Q: The target is a TonB family protein from Ottowia beijingensis: MHRLAPHPHFGLVALAAAVLAACQTPPTPEPPPPEPRPMASQTCPPVRYPATAMRIGLQGQVRVQLTVDLQGHVTQARLVEPSQLTIHSERDPDPPAAQRRAATLALERAALAIARRCTLPPVVGNYAPATAVLPFHFDLE

The starting minibinder is: QEELYLLGPGARLDEDGNVVAPEDSDDPAVAFRIRDGRAYPSFYLDDDGRDLVIESEYSASMSLEEALEILEYLVEEAEEERRRR

Modelled complex:
């Protein structure tokens, strides 16, 4: 028993026409995510010492969280941790609690005002705005 | 939804009840937010949409009496700064 299948041609299957791609473009590769901008080389205005803090000799540092855009401008400034402050005064090393608290708030306010006026170098490239915590020092000596 | 404040020197409320600083100042306004009979210190800038609200969990709350005493010192600070200019 033989099955006869007619195969008129085994030869030339010349598929030179498989070259034409569809009119559809391939999907564009996604670009890499941007990196946070560098946060070094800040330029900040000089400290202005509040009178209520100077009066009791309140000194130390206020740490401020800064958010900085690609042009080097501060877009947000926040207090995110307790200030590290001590009283350096021979006259009254233990002022009333309300006076100490008011001086603390005054230094924190001054630090935020300085921080908002800081600038960083502008950046070019695939960068995103970045956030960092910076110390602002208040020293009377 | 309603916020209650004790305002520091120069601070005011806008039409929406937000604390704002004087328009001609880069210095934050100081205010105390009042919640459940306690006062919470906070800082606010102008109303141009750049928020500098500092209500962090590290900020110790105080009695209303304590906040009023602190405000007395902050008023003295504001007067002293004006004289130094």
């Amino acid at each position: 028993m033989h099955r006869l299948a007619p195969h008129p041609h085994f030869g030339l299957v010349a598929l030179a026409a498989a070259v034409l791609a569809a009119c559809q473009t391939p999907p564009t590769p996604e670009p890499p995510p941007p990196e946070p901008r560098p946060m070094a080389s800040q330029t900040c205005p000089p400290v202005r010492y509040p009178a209520t803090a100077m009066r009791i000799g309140l000194q130390g540092q206020v740490r401020v969280q800064l958010t900085v855009d690609l042009q080097g401008h501060v877009t947000q400034a926040r207090l995110v941790e307790p200030s590290q402050l001590t009283i350096h005064s021979e006259r009254d090393p233990d002022p009333p609690a309300a006076q100490r608290r008011a001086a603390t708030l005054a230094l924190e306010r001054a630090a935020l005002a300085i921080a908002r006026r800081c600038t960083l170098p502008p950046v070019v490239g695939n960068y995103a705005p970045a956030t960092a915590v910076l110390p602002f020092h208040f020293d009377l000596e | 939804q309603e916020e209650l404040y004790l305002l520091g020197p120069g601070a005011r409320l806008d039409e929406d009840g937000n604390v704002v600083a004087p328009e001609d100042s880069d210095d934050p306004a100081v205010a105390f937010r009042i919640r459940d009979g306690r006062a919470y210190p906070s800082f606010y800038l102008d109303d141009d949409g750049r928020d500098l609200v500092i209500e962090s969990e590290y900020s110790a709350s105080m009695s209303l009496e304590e906040a009023l005493e602190i405000l007395e010192y902050l008023v003295e600070e504001a007067e002293e700064e004006r004289r130094r200019r």

Where do they meet?

A: The binder's strands and loops cover a target helix bearing Leu105, Arg109, Leu112 and Arg116, and the neighbouring strand at Leu79. The binder's helix crosses the target's Ala98 and Ala102 and reaches Thr52. All structures and effects on binding here are computed, not measured. Each step makes substitutions in the best binder so far, the parent sequence, and is compared with it.

Q: Does phenylalanine 43 to glutamine, with glutamate 77 to glutamine, impair binding?

A: Yes, predicted binding is greatly impaired. Phe43, on a strand, nestles among the target's Leu79, Leu105, Glu108, Arg109 and Leu112. Glutamine keeps only Leu112 and gains a hydrogen bond to Leu105's backbone, probably poor compensation in so greasy a patch. Helix position 77 loses its backbone hydrogen bonds with the target's Ala51 and Thr52, and the binder shifts.

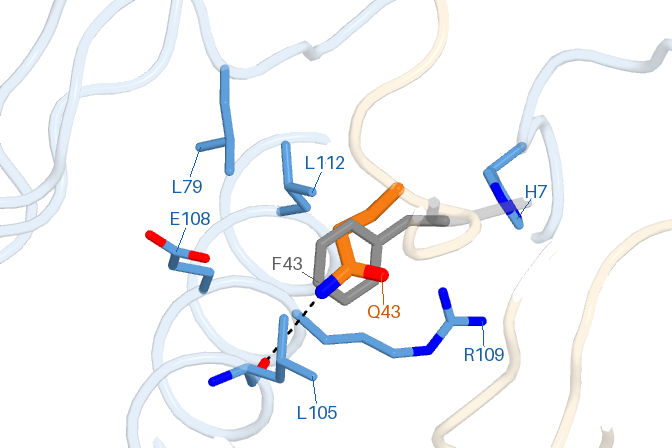
Phenylalanine 43 to glutamine near target Leu79, Leu105 and Leu112, with the old side chain gray, the new one orange and target residues blue. Only one of the repeated predictions is pictured each time, with dashes for its possible hydrogen bonds; the description keeps to bonds found in a majority of the models.

Q: What would you expect from leucine 45 to glutamine and glutamate 80 to glutamine?

A: Expect roughly unchanged binding. Gln45 lies against the target's Arg116 as leucine does, while helix position 80 only loosens its contact with the target's Ala51. The parent sequence stays.

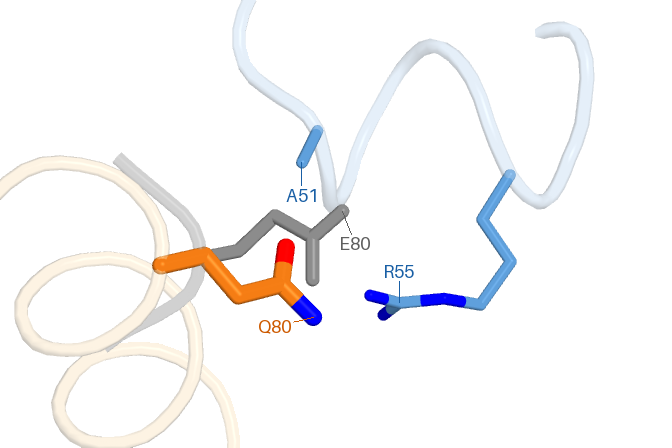
Glutamate 80 to glutamine beside target Ala51 and Arg55.

Q: What's the verdict on phenylalanine 43 to tyrosine with glutamate 77 to arginine?

A: Unfavourable, with much weaker predicted binding. Tyr43 hydrogen-bonds to the target's Glu108 but leaves Leu79 and Leu105. Arg77 brings positive charge beside the target's Arg55. Either could explain why the binder shifts and its Asp27 loses a salt bridge to the target's Arg109.

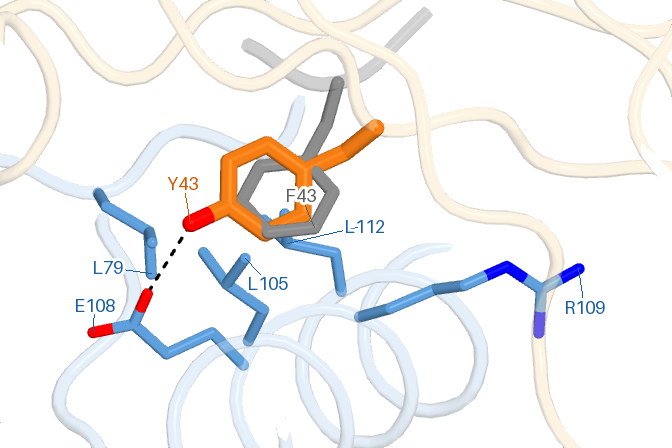
Phenylalanine 43 to tyrosine among target Leu79, Leu105, Glu108, Arg109 and Leu112.

Q: Briefly, what is the expected effect of serine 56 to phenylalanine and alanine 60 to glutamate?

A: They are expected to enhance binding, and both enter the parent sequence. On its strand, Ser56 merely grazes the target's Leu79, whereas the ring covers Arg78, Leu79 and Glu81. The binder's Val53 also gains a backbone hydrogen bond with the target's Thr75. Loop residue Glu60 makes no lasting contact, so the added packing is the likelier cause, though neither substitution is tried alone.

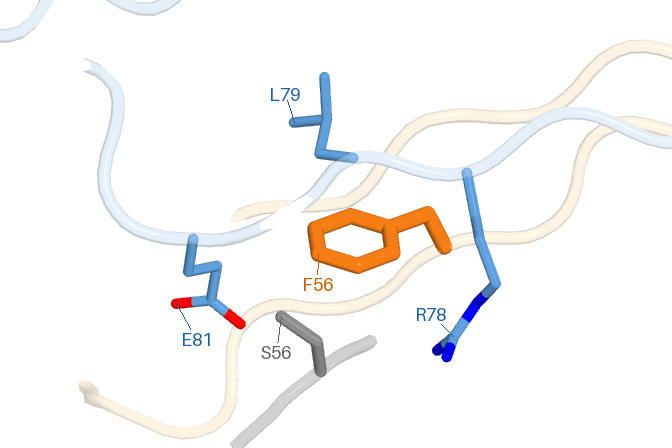
Serine 56 to phenylalanine beside target Arg78, Leu79 and Glu81, with the old binder laid onto the new pose.

Q: True or false: aspartate 26 to serine, with tyrosine 73 to phenylalanine, strengthens binding.

A: False; predicted binding gets much weaker. Serine forfeits loop residue Asp26's salt bridges to the target's Arg116 and Arg117. On the helix, Phe73 keeps the target's Gln99 and Ala102 but loses Ala98, and the binder shifts. Removing an acid opposite two arginines plausibly contributes.

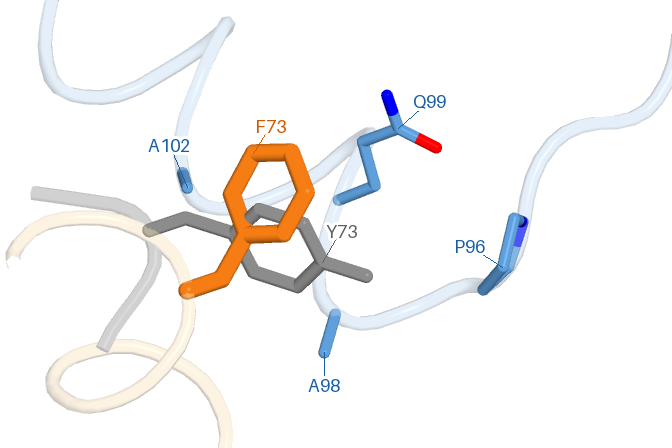
Tyrosine 73 to phenylalanine near target Ala98, Gln99 and Ala102.

Q: Does valine 53 to glycine, with tyrosine 73 to alanine, impair binding?

A: Yes, severely in the prediction, which yields no reliable arrangement of the complex. Glycine may loosen the strand that pairs with the target's Thr75, and alanine lacks the ring that covers the target's Ala98, Gln99 and Ala102.

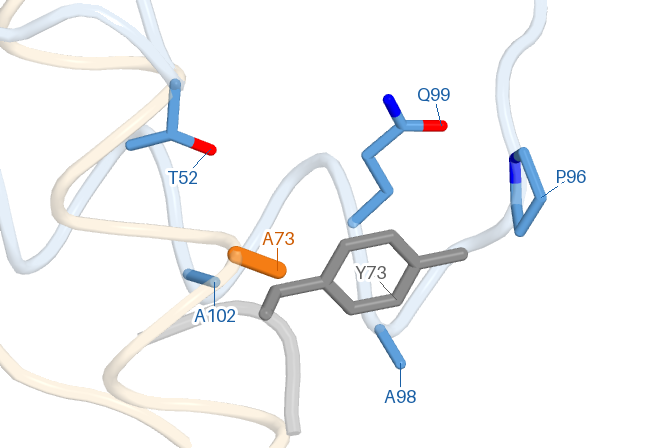
Tyrosine 73 to alanine near target Ala98, Gln99 and Ala102, with the variant laid onto the earlier pose.

Q: What would you expect from aspartate 27 to glycine and glutamate 80 to histidine?

A: Expect much weaker binding. In the parent sequence, loop residue Asp27 forms a salt bridge with the target's Arg109, and Glu80 with Arg55. Neither replacement holds a contact, suggesting that this arginine-rich surface rewards acidic partners.

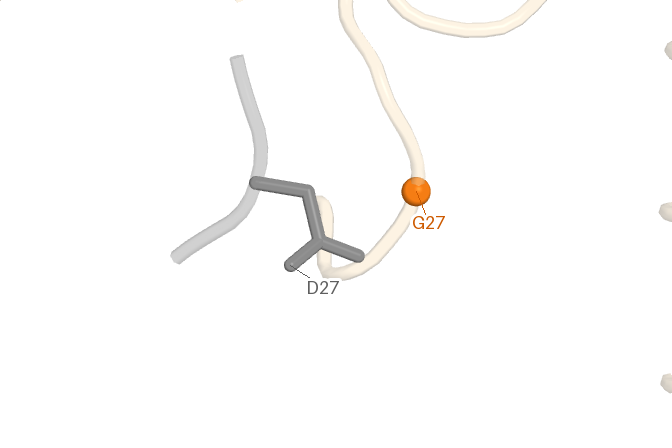
Aspartate 27 to glycine, with the old binder laid onto the new pose and no target residue close enough to draw.

Q: What's the verdict on arginine 50 to glycine with tyrosine 58 to serine?

A: Unfavourable, with weaker predicted binding. Gly50 removes a positive loop charge near the target's Arg116, which should help. But Ser58, also in a loop, gives up tyrosine's packing on the target's Leu79, Glu81 and Leu105 and its hydrogen bond to Glu108. The binder's Val53 loses its backbone pairing too. Together, these uncompensated losses may outweigh the relief.

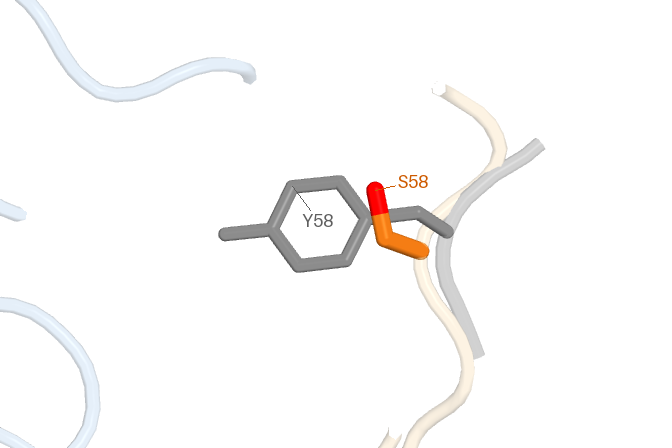
Tyrosine 58 to serine, with the old binder laid onto the new pose and no target residue close enough to draw.

Q: What is the expected effect of phenylalanine 56 to aspartate and tyrosine 58 to methionine?

A: They are expected to diminish binding greatly. Asp56 retains only the target's Leu79 and puts an acid where the ring meets Glu81. Met58 moves to the target's Val80, Glu81 and Pro82, losing the hydrogen bond to Glu108. The binder shifts, perhaps for want of aromatic packing.

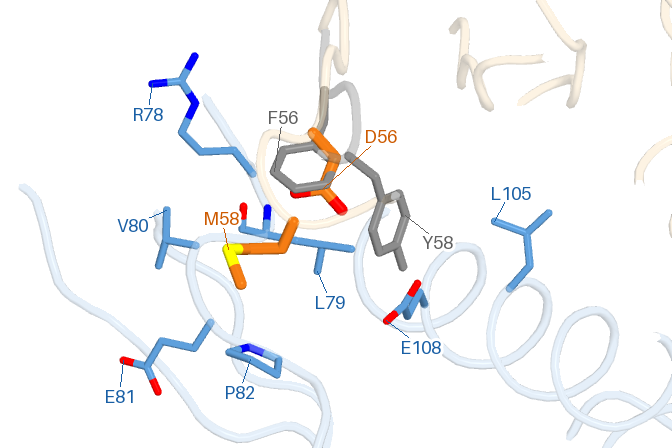
Phenylalanine 56 to aspartate and tyrosine 58 to methionine near target Arg78, Leu79, Glu81 and Glu108.

Q: True or false: phenylalanine 32 to methionine, with proline 41 to valine, strengthens binding.

A: False; modelled binding is far weaker. Both strand positions retreat from the target's Leu105: Met32 loses phenylalanine's faint contact, and Val41 only brushes the residue that proline rests on. The binder's Phe43 loses Leu105 as well, suggesting that these residues work as a cluster.

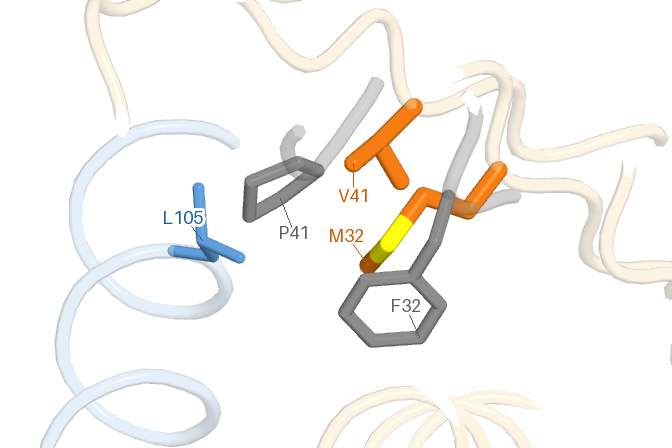
Phenylalanine 32 to methionine and proline 41 to valine near target Leu105, with the old binder laid onto the new pose.

Q: Does phenylalanine 32 to leucine, with glutamate 69 to tryptophan, impair binding?

A: Yes, predicted binding drops sharply. Leu32 loses the light touch on the target's Leu105, while Trp69, on the helix, meets Ala98 just as glutamate does. These small changes hardly explain the drop, though as with Met32, the binder's Asp27 lets go of the target's Arg109.

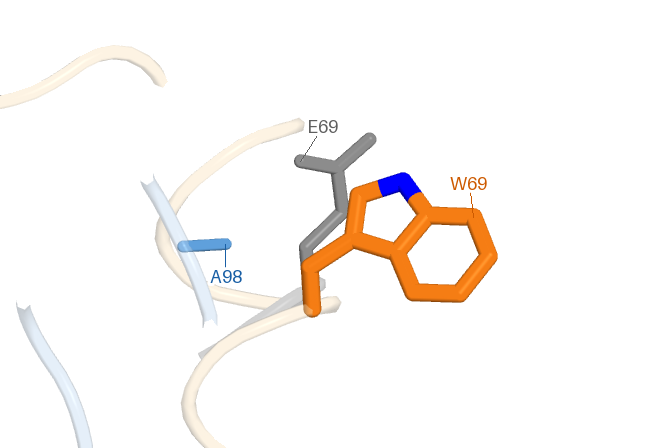
Glutamate 69 to tryptophan beside target Ala98.

Q: What would you expect from methionine 62 to aspartate and glutamate 77 to tryptophan?

A: Expect far weaker binding, with no dependable placement of the binder. In the parent sequence, loop residue Met62 lies against the target's Arg101, and Glu77 against Pro50 and Thr52. Aspartate may sacrifice that packing, and tryptophan may be too bulky.

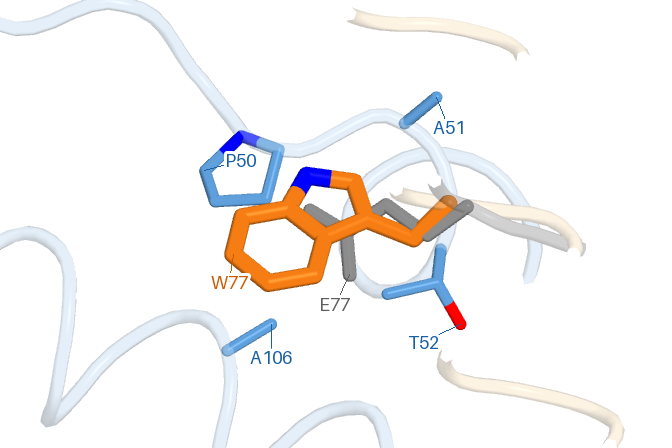
Glutamate 77 to tryptophan near target Pro50, Ala51 and Thr52.

Q: What's the verdict on valine 53 to asparagine with tyrosine 73 to serine?

A: Strongly unfavourable in the prediction, again without a credible docked structure. Asparagine suits a strand less well than valine, and serine cannot cover the target's Ala98, Gln99 and Ala102. The same two positions change together as before, so their roles remain entangled.

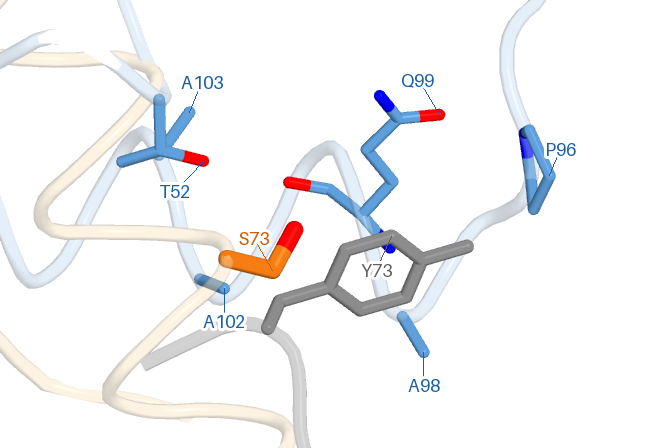
Tyrosine 73 to serine near target Ala98, Gln99 and Ala102, with the variant laid onto the earlier pose.

Q: What is the expected effect of arginine 50 to glycine and glutamate 77 to aspartate?

A: They are expected to enhance binding, and both join the parent sequence. Gly50 removes the like charge near the target's Arg116. Asp77 stays acidic and keeps the target's Thr52, though not Pro50. The binder's Phe32 settles onto the target's Leu105, and Val53 now pairs with the target's Ala77. Reduced repulsion may help, but Gly50 also appears in a weaker design, so the credit belongs to the pair.

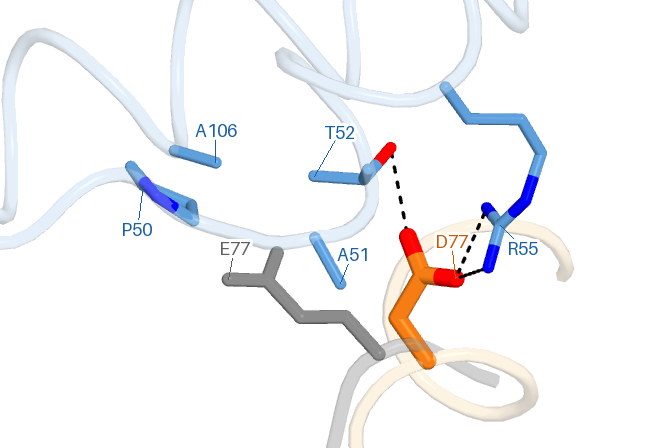
Glutamate 77 to aspartate near target Pro50, Thr52 and Arg55.

Q: True or false: valine 30 to isoleucine, with isoleucine 70 to valine, strengthens binding.

A: False; predicted binding is essentially unchanged, and the parent sequence stays. Strand residue Ile30 keeps the target's Arg109 and adds Leu105. On the helix, Val70 preserves isoleucine's contacts with the target's Ala98, Arg101 and Ala102, as suits a conservative swap.

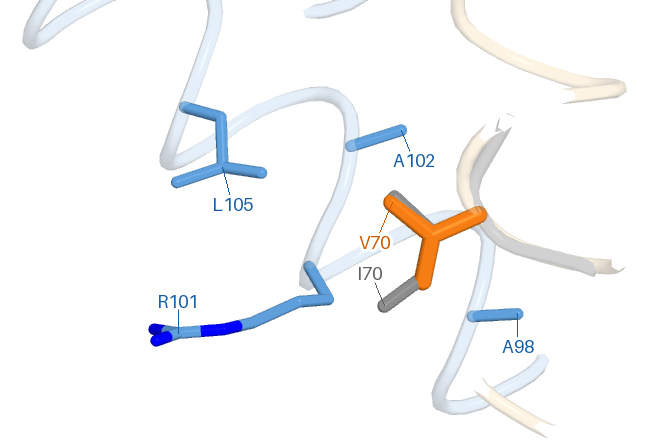
Isoleucine 70 to valine near target Ala98, Arg101 and Ala102.

Q: Does leucine 45 to asparagine, with isoleucine 70 to leucine, impair binding?

A: Yes, predicted binding is greatly impaired. Asn45 scarcely reaches the target's Arg116, which leucine and the longer glutamine both lie against. Leu70 loses the target's Ala98, and the binder's Val53 loses its backbone pairing. Shorter reach at 45 or different branching at 70 could be responsible.

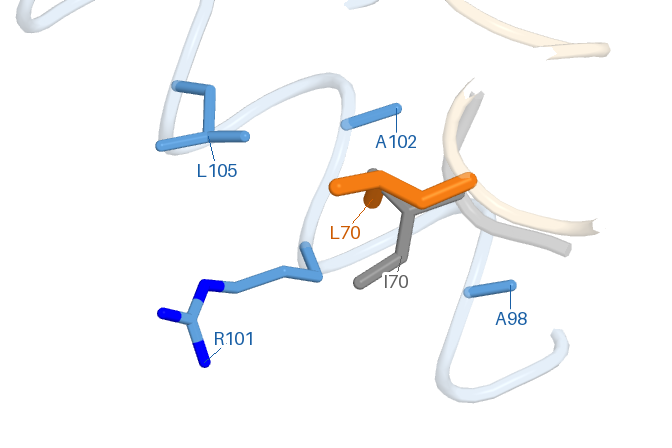
Isoleucine 70 to leucine near target Ala98, Arg101 and Ala102.

Q: What would you expect from tyrosine 58 to serine and isoleucine 70 to threonine?

A: Expect roughly unchanged binding, so neither is kept. Ser58 loses the target's Leu105 and Glu108, but this time hydrogen-bonds to the target's Glu81, which may compensate. Thr70, branched like isoleucine, keeps the target's Arg101 and Ala102. It loses Ala98, so that contact seems dispensable for this position.

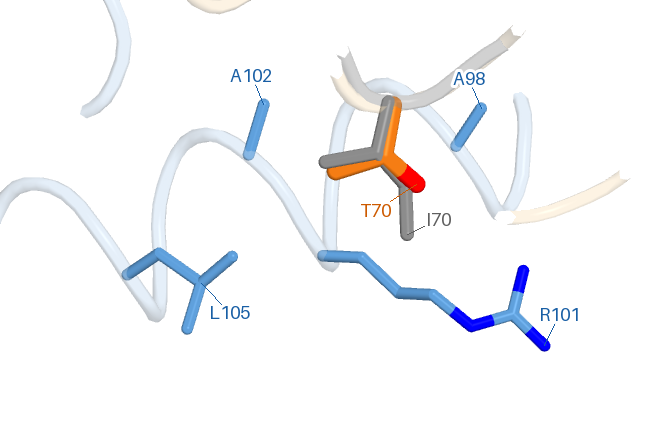
Isoleucine 70 to threonine near target Ala98, Arg101 and Ala102.

Q: What's the verdict on valine 53 to leucine with isoleucine 54 to aspartate?

A: Unfavourable, with weaker predicted binding. Leu53 trades the backbone hydrogen bond with the target's Ala77 for packing on Arg78 and Leu112. Asp54 abandons isoleucine's contacts with the target's Leu112 and Arg116, probably because a charge suits this hydrophobic strand position poorly.

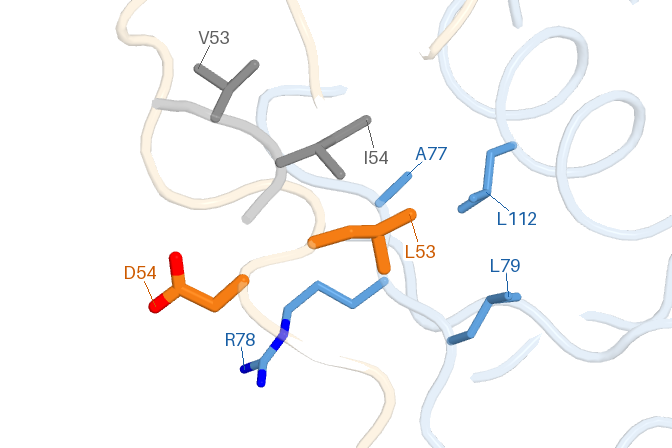
Valine 53 to leucine and isoleucine 54 to aspartate near target Ala77, Arg78 and Leu112, with the old binder laid onto the new pose.

Q: Which design is best overall?

A: The one carrying Gly50, Phe56, Glu60 and Asp77. It has a confidently modelled interface and is predicted to bind far better than the start: QEELYLLGPGARLDEDGNVVAPEDSDDPAVAFRIRDGRAYPSFYLDDDGGDLVIEFEYSESMSLEEALEILEYLVEDAEEERRRR

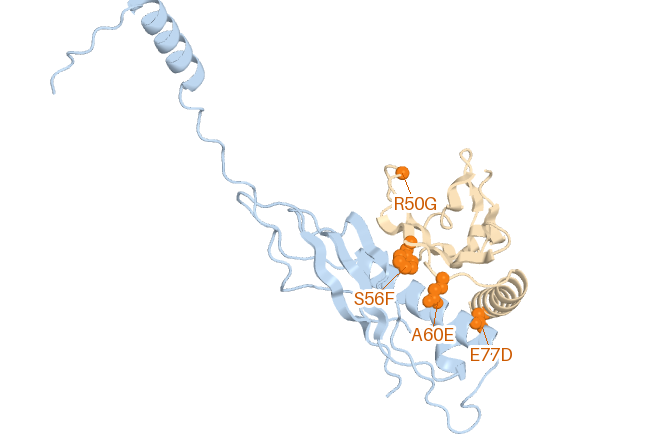
The final complex, with the target pale blue, the binder pale orange and side chains that differ from the start as orange spheres.

Q: What does this target want from a binder?

A: With the caveat that substitutions come in pairs, the predictions favour a hydrophobic centre ringed by acids. The binder's Phe43, supported by Phe32, Pro41 and Ile54, covers the target's Leu79, Leu105 and Leu112. Phe56 extends that cover, and Val53 pairs with the target's strand. The binder's helix does best with Tyr73 and a beta-branched residue at 70, while position 45 accepts leucine or glutamine.

Around the rim, the binder's Asp26, Asp27, Glu80 and Glu81 meet the target's Arg117, Arg109, Arg55 and Arg48, and an acid suits position 77. The predictions argue against polar groups at binder positions 43 and 54, giving up the rings at 32, 56 and 73, bulk at 77, and positive charge facing the target's arginines.